# Reading the interface of an antibody Fv against a DUF4164 protein

The target is a DUF4164 family protein from Gammaproteobacteria.

Target sequence: MSNDTLDKLREELDDLGERLKRERDELQVKLNLAKLEAREEWDEAEHKWEHFRAKAARVGREAGEASKEVGAAARLLAEEVKEAYRRIRRLL

Starting Fv, each chain numbered sequentially: VH: EVQLVESGGGLVQPGGSLRLSCATSGYTFLHSDFHWMRQAPGKGLEWVAGISTILERPSHNQRFMDRFTISVDKSTSTAYMQMNSLRAEDTAVYYCARKDDADPPFDPGELYVWGQGTLVTVSS VL: DIQMTQSPSSLSASVGDRVTITCRASQDVDDFVNWYQQKPGKAPKLLIYYDDLLASGVPSRFSGSGSGTDYTLTISSLQPEDFATYYCQQDYRKPQTFGQGTKVEIK

Co-folded model of the target and the binder:
Amino acid sequence: MSNDTLDKLREELDDLGERLKRERDELQVKLNLAKLEAREEWDEAEHKWEHFRAKAARVGREAGEASKEVGAAARLLAEEVKEAYRRIRRLL
Amino acid sequence: EVQLVESGGGLVQPGGSLRLSCATSGYTFLHSDFHWMRQAPGKGLEWVAGISTILERPSHNQRFMDRFTISVDKSTSTAYMQMNSLRAEDTAVYYCARKDDADPPFDPGELYVWGQGTLVTVSS
Amino acid sequence: DIQMTQSPSSLSASVGDRVTITCRASQDVDDFVNWYQQKPGKAPKLLIYYDDLLASGVPSRFSGSGSGTDYTLTISSLQPEDFATYYCQQDYRKPQTFGQGTKVEIK
């Protein structure tokens, strides 16, 4: 994988991370008044969010095709985080 | 550089109470969780309690039953632990730790930042 | 509660040796394992988080690996400053729990 391709992947993951972080921060404020069910869903969402962060941090540490696989895993985790936040919003 | 400063330790009789404080310095508002860990002399590490600053949702290690209560002051990013009904086996160094996820691009330079610890001695 | 069983409890090794410390969780902790180094009279220092991510300023001779219930800290070439006690920690479920520690002594 070229340096230019790795840079573009890192930028993509940074942008996804920033958008998810904003949504995360928004939901935390609303959870103060939420039902217990929403708070329990939050704990599982936090595990997915932390996994996304870990995978995103690993991009650029791996060479060639390994960085591509870690990046693909990070994208899938970002989608799982988004879906977890949608479930939480439905409970709010 | 961000620091955590524990205070409030000291010598106390069995059955007594202490309030530990954990203050941050050189730091602005962050979305963080705070934790208390402890280490008895010559022993390993043990998690005592944690709290989310935003949710103000405490979690306590059931080993201590309801004797220890964690709290935060959001305006000063200061965490507290009220310790009641102290026993000799509670003698330990108590560490405050902050779990931080604020750094973009969520660069995890330090997941946990630990303070230097404060000694609590429970003895007649 | 999730128990973390760390081995060995202590070891002696020479400068330059490869050192391996293992930690077994009583249930799957989904890579939420951190590793700490602690020297006498000091607070623990984070070395590795999320199984295999190196904390800032930590030398690259330290590495983590594992999955599920089995996790490993490796020091590829032991240095004199690595004499310390090492702890694993799971941060997957509350209460968070630590292994009992591994004391590394230099021969």

Every structure and binding effect here is inferred by computation rather than observed.

## Heavy CDR-H2, CDR-H3 and their neighbors

The first variant is heavy S52N/F106T with light D30E. Ser52 has no steady contact, Phe106 rests on target Gly17, and Asp30 packs and hydrogen-bonds with target His51. Together the edits make the binder stickier in the prediction, and all are kept. Asn52 hydrogen-bonds to target Gln28, and Glu30 still bonds to His51. Thr106 hydrogen-bonds to target Arg10 and Asp14 while packing on Phe52 and Ala56. A small polar side chain plausibly suits this mixed patch, though the credit is shared.

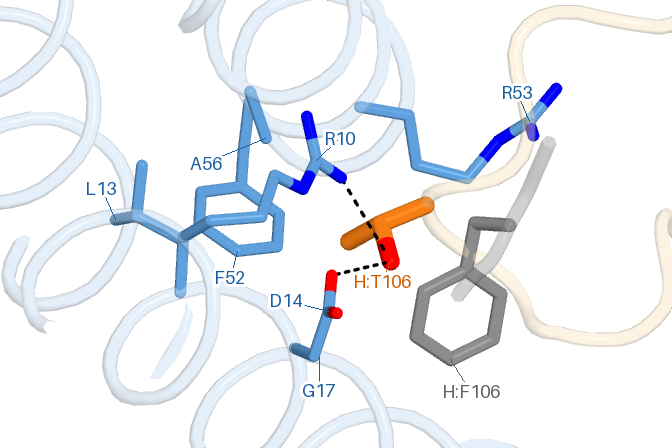
Heavy F106T near target Arg10, Asp14, Phe52 and Ala56, with the old side chain gray, the new one orange and target residues blue. The close-ups each come from a single predicted structure, whose polar contacts are dashed; only those that persist from model to model count as bonds in the text.

Heavy N52G/L55F with light Y50D changes the residues touching target Gln28, Leu31/Asn32 and His51/Ala54, respectively. The predicted interaction suffers badly, and no reliable pose emerges. Losing both an amide and an aromatic contact may be too much.

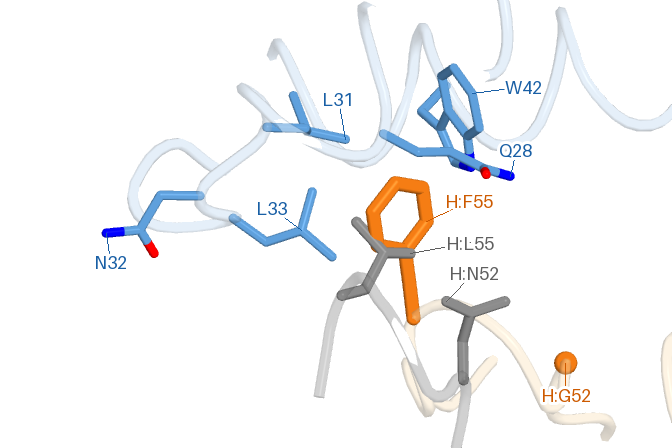
Heavy N52G/L55F near target Gln28, Leu31 and Asn32.

Heavy D101Y with light E30S replaces salt bridges to target Lys21 and Arg24, plus the partner of target His51. Computed binding is about flat, so neither edit stays. Tyr101 lies against target Glu50 and Arg53, perhaps offsetting the lost charge pairs, and Ser30 keeps the His51 bond.

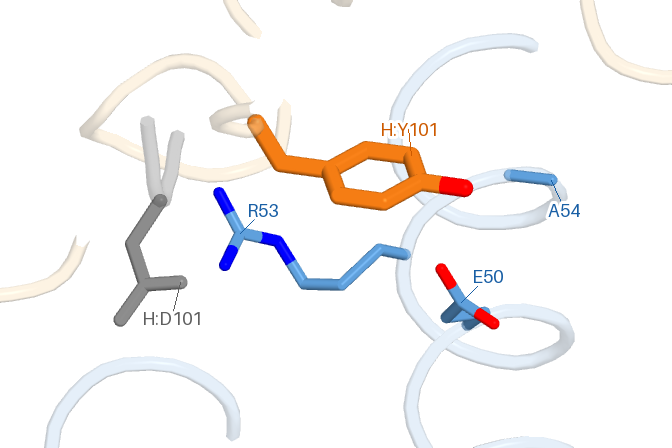
Heavy D101Y by target Glu50, Arg53 and Ala54, with the old binder laid onto the new pose.

## Heavy CDR-H1 and the tip of CDR-H3

In heavy H31N/S32Y, the old His31 packs on target Asp25 and bonds to Gln28, while Ser32 has no lasting contact. Relative to the best design so far, this is predicted to be a better binder, and both edits carry forward. Asn31 hydrogen-bonds to both target residues, and the backbone of heavy Asp100 gains a bond to target Arg53. Tyr32 makes no steady contact, so any help from it is probably indirect.

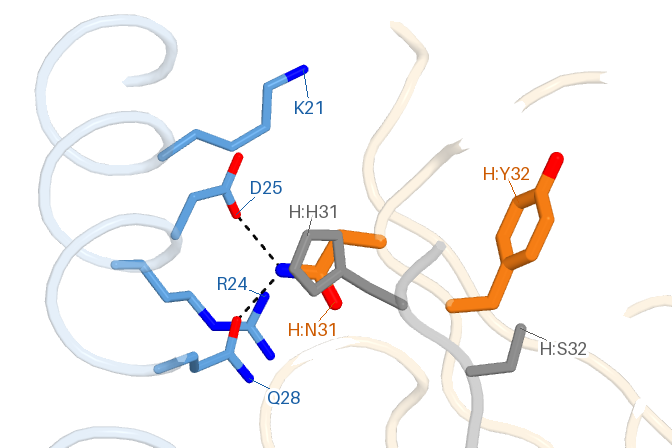
Heavy H31N/S32Y near target Lys21, Asp25 and Gln28.

Next is heavy T106H/L111S with light E30S. Thr106 now packs on target Arg10, Leu13, Asp14 and Ala56 and hydrogen-bonds to Asp14. Leu111 grazes target Arg53, and Glu30 bonds to His51. The modelled binder becomes far less sticky. Neither His106 nor Ser111 holds the target, while Ser30 keeps its bond, which points to the heavy edits.

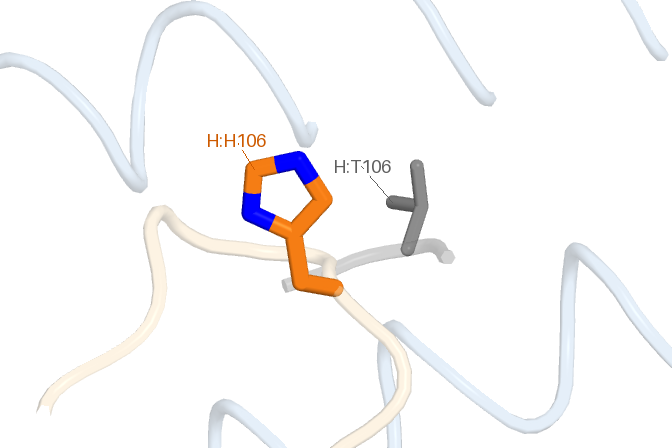
Heavy T106H, with the old binder laid onto the new pose and no target residue close enough to draw.

Heavy L55S/T106Y with light Y50E changes that same threonine, the leucine on target Leu31 and the tyrosine on target His51 and Ala54. The computed interaction suffers heavily. The pose shifts, with Ser55 bonding to target Asp43 and Glu50 to Arg58, but Tyr106 finds no stable partner. Its ring may not fit where threonine sits.

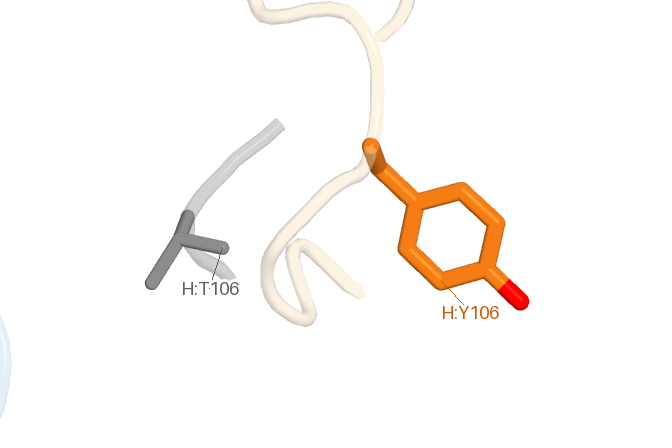
Heavy T106Y, with the old binder laid onto the new pose and no target residue near enough to show.

Heavy N52K/R57F/P105V alters three contact residues. Asn52 bonds to target Gln28, and Arg57 pairs with target Asp43 while lying near the like-charged Arg39. Pro105 packs on target Asp14 and Phe52 and bonds backbone to backbone with Ala57. The computed outcome is strongly negative for binding. Phe57 packs on Arg39, but Lys52 and Val105 only brush the target. Relieving one repulsion apparently cannot pay for the lost contacts.

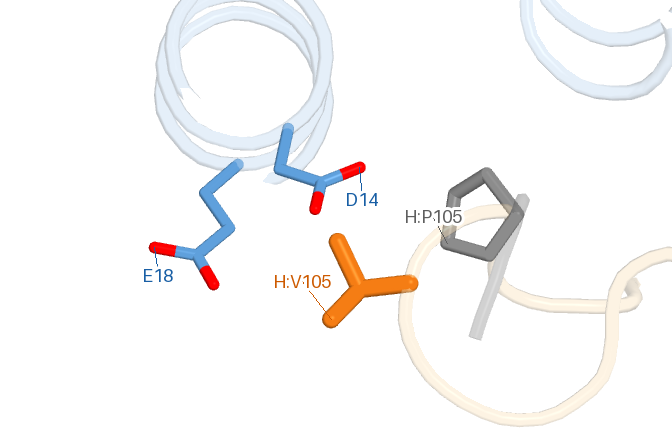
Heavy P105V by target Asp14 and Glu18, with the old binder laid onto the new pose.

Heavy N31L/T106Q swaps out the residues that hydrogen-bond to target Asp25/Gln28 and Asp14. It is predicted to be a much poorer binder, with no dependable pose. Leucine's side chain cannot hydrogen-bond, and glutamine may be too long to stand in for threonine.

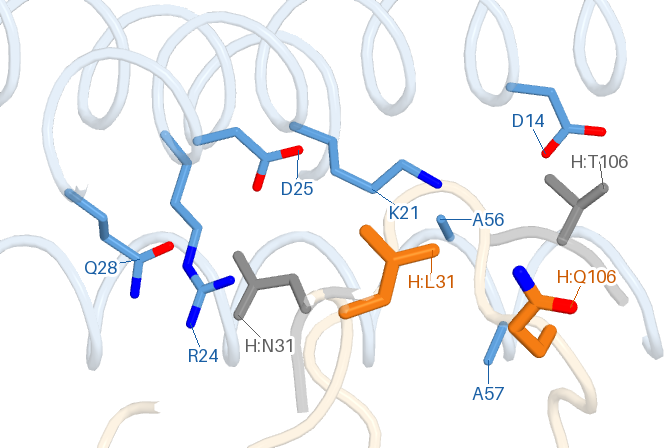
Heavy N31L/T106Q near target Asp14, Asp25 and Gln28, with the variant laid onto the earlier pose.

Heavy T106L with light L53F edits the threonine on target Asp14 and the leucine on target Ala54 and Arg58. The pair lowers predicted stickiness. In a shifted pose, Leu106 packs broadly, including on target Leu13 and Phe52, and Phe53 lies on Ala57, Arg58 and Arg61. The Asp14 hydrogen bonds are gone, and packing alone seems not to replace them.

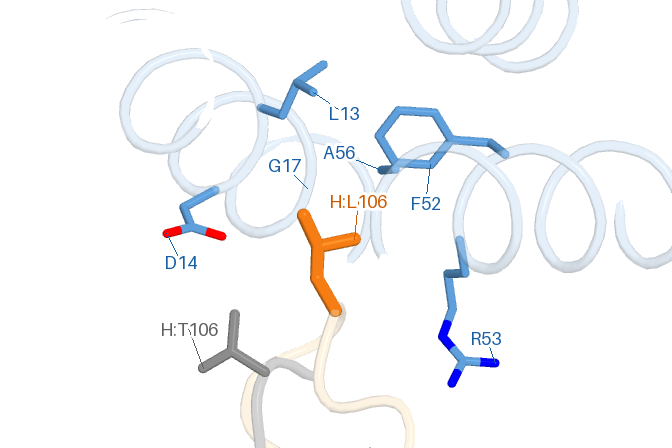
Heavy T106L by target Leu13, Asp14, Phe52 and Ala56, with the old binder laid onto the new pose.

Heavy P105G with light E30S changes the proline on target Asp14, Phe52 and Ala57, and the glutamate on target His51. The modelled interaction suffers greatly. Gly105 hardly reaches Asp14, and heavy Thr106 loses target Arg10 and Leu13. Since Ser30 again keeps its bond, the likelier cause is losing a rigid proline that positions its neighbor.

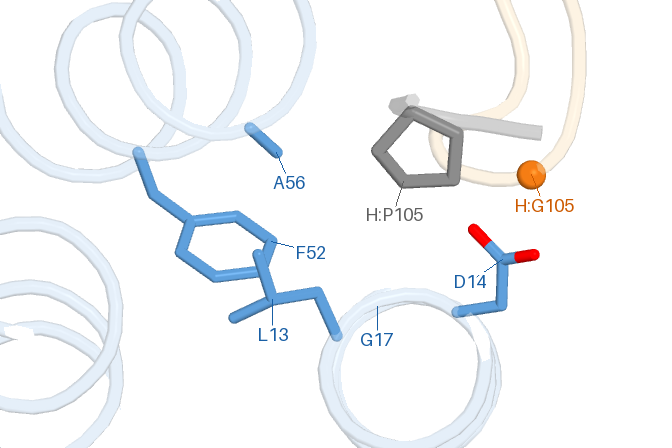
Heavy P105G near target Leu13, Asp14, Phe52 and Ala56.

## The light-chain aromatics and the heavy loops

Light F32Y/Y50S/Y92L edits three rings. Phe32 covers target His47, Glu50 and His51, Tyr50 covers His51 and Ala54, and Tyr92 covers His47. The computed result is sharply negative for binding, without a trustworthy pose. These histidines probably favor aromatic partners, and two of those are removed.

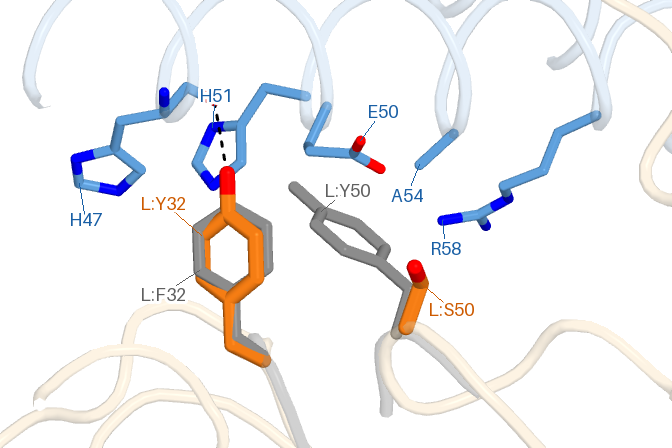
Light F32Y/Y50S near target His47, Glu50, His51 and Ala54.

In heavy L55T/A102Y/L111M, the old Leu55 packs on target Leu31, while Ala102 and Leu111 just skim target Lys21 and Arg53. Against the best design so far, this is predicted to bind better, and all three edits stay. Thr55 packs on target Gln28 and Val29, Tyr102 packs on Lys21, and Met111 remains marginal. The new packing, including a ring against lysine's hydrocarbon stem, may outweigh the hydrogen bonds that heavy Asn31 loses.

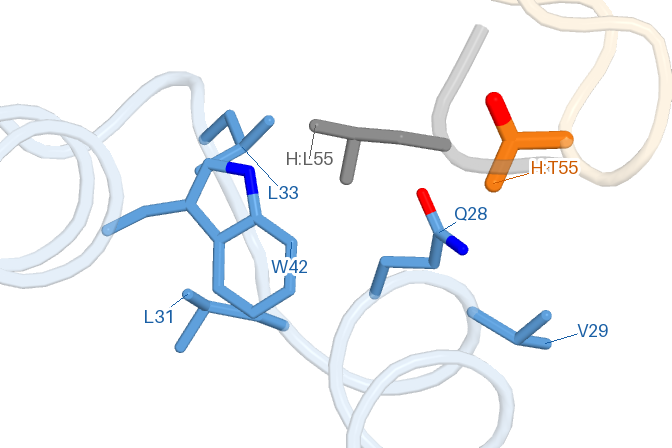
Heavy L55T near target Gln28, Val29 and Leu31.

Heavy I54L/T55L/T106L puts leucines in place of the residues on target Asp25, Gln28/Val29 and the Asp14 patch. Predicted stickiness drops steeply. The pose moves, and although all three leucines pack, the Asp14 bonds and the contact of heavy Tyr102 with target Lys21 disappear. Again, hydrophobic bulk seems a poor substitute for threonine at 106.

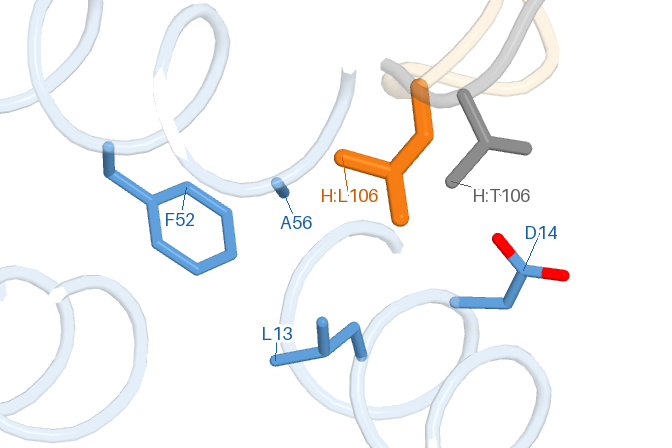
Heavy T106L by target Leu13, Asp14, Phe52 and Ala56, with the old binder laid onto the new pose.

Light F32T/Y49G/Y92W changes both rings on target His47, plus a framework tyrosine that grazes target Ala57. The predicted interaction suffers severely, and no pose is convincing. Threonine probably cannot cover what Phe32 does, and glycine may loosen the framework.

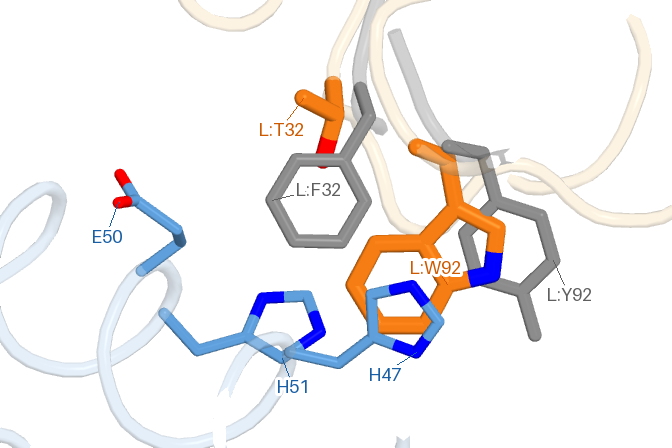
Light F32T/Y92W near target His47, Glu50 and His51, with the variant laid onto the earlier pose.

Heavy Y102G with light F32Y/Y49I replaces the ring on target Lys21, the ring on target His47/Glu50/His51 and that framework tyrosine. The computed outcome is very negative for binding, again with no settled pose. Glycine has no side chain to offer Lys21. Light F32Y has now featured in two large losses, but never alone, so its role is uncertain.

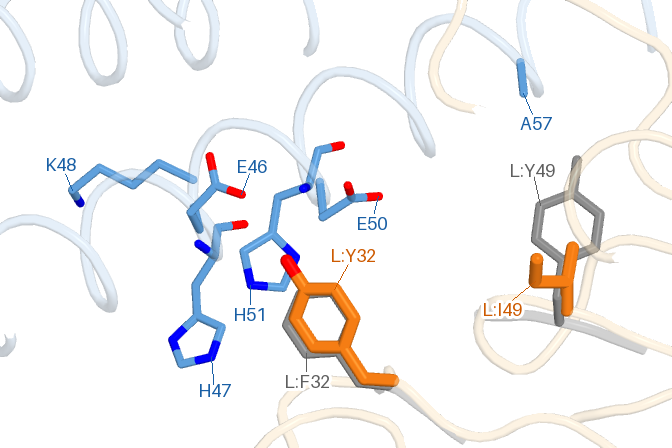
Light F32Y/Y49I near target His47, Glu50, His51 and Ala57, with the variant laid onto the earlier pose.

Heavy N31I/T106R with light F32L edits an asparagine that now only brushes target Lys21, the threonine on target Asp14 and the ring on target His47/Glu50/His51. Relative to the best design so far, it is predicted to be a far poorer binder. Arg106 forms a salt bridge with Asp14, but heavy Pro105 and Pro108 lose target Ala57. Ile31 and light Leu32 make only glancing contact. One charge pair apparently cannot make up for these losses.

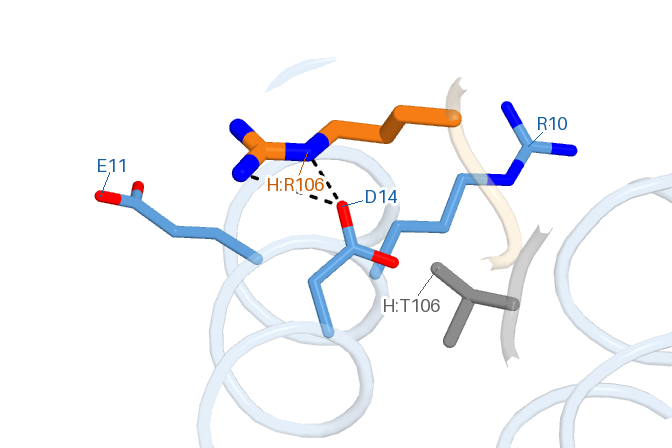
Heavy T106R by target Arg10, Glu11 and Asp14, with the old binder laid onto the new pose.

## What the target asks of a binder

The best design overall carries heavy H31N/S32Y/S52N/L55T/A102Y/F106T/L111M and light D30E. It has a confidently modelled interface and is predicted to bind far better than the start.

Final sequence: VH: EVQLVESGGGLVQPGGSLRLSCATSGYTFLNYDFHWMRQAPGKGLEWVAGINTITERPSHNQRFMDRFTISVDKSTSTAYMQMNSLRAEDTAVYYCARKDDYDPPTDPGEMYVWGQGTLVTVSS VL: DIQMTQSPSSLSASVGDRVTITCRASQDVEDFVNWYQQKPGKAPKLLIYYDDLLASGVPSRFSGSGSGTDYTLTISSLQPEDFATYYCQQDYRKPQTFGQGTKVEIK

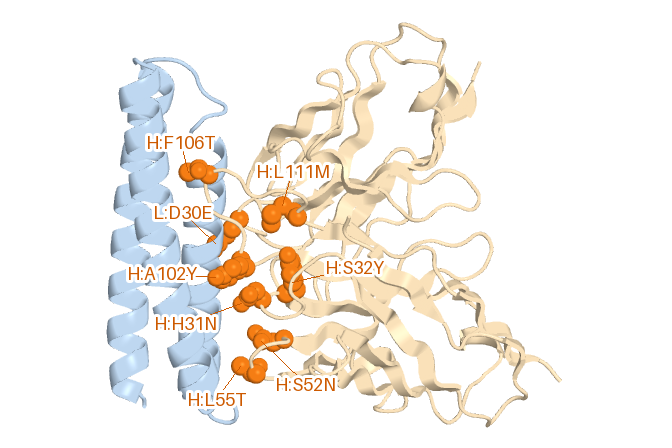
The final complex, with the target pale blue, the binder pale orange and side chains that differ from the start as orange spheres.

On the heavy chain, the predictions favor a rigid Pro105 and a small, hydrogen-bonding Thr106 against target Asp14 and its hydrophobic neighbors. They also favor an amide at 52 for target Gln28, threonine at 55 for Gln28 and Val29, and a ring at 102 for Lys21. Heavy Asp101 pairs with target Arg24, though a variant with tyrosine there fares about the same.

On the light chain, they favor aromatic Phe32, Tyr50 and Tyr92 around target His47 and His51, and a hydrogen-bonding residue at 30. Light Asp52 and Leu53 supply charge and packing at target Arg58.

The predictions argue against larger side chains at heavy 106, replacing heavy Pro105, and stripping out the light-chain rings. Because every variant combines edits, these preferences are inferences rather than isolated effects.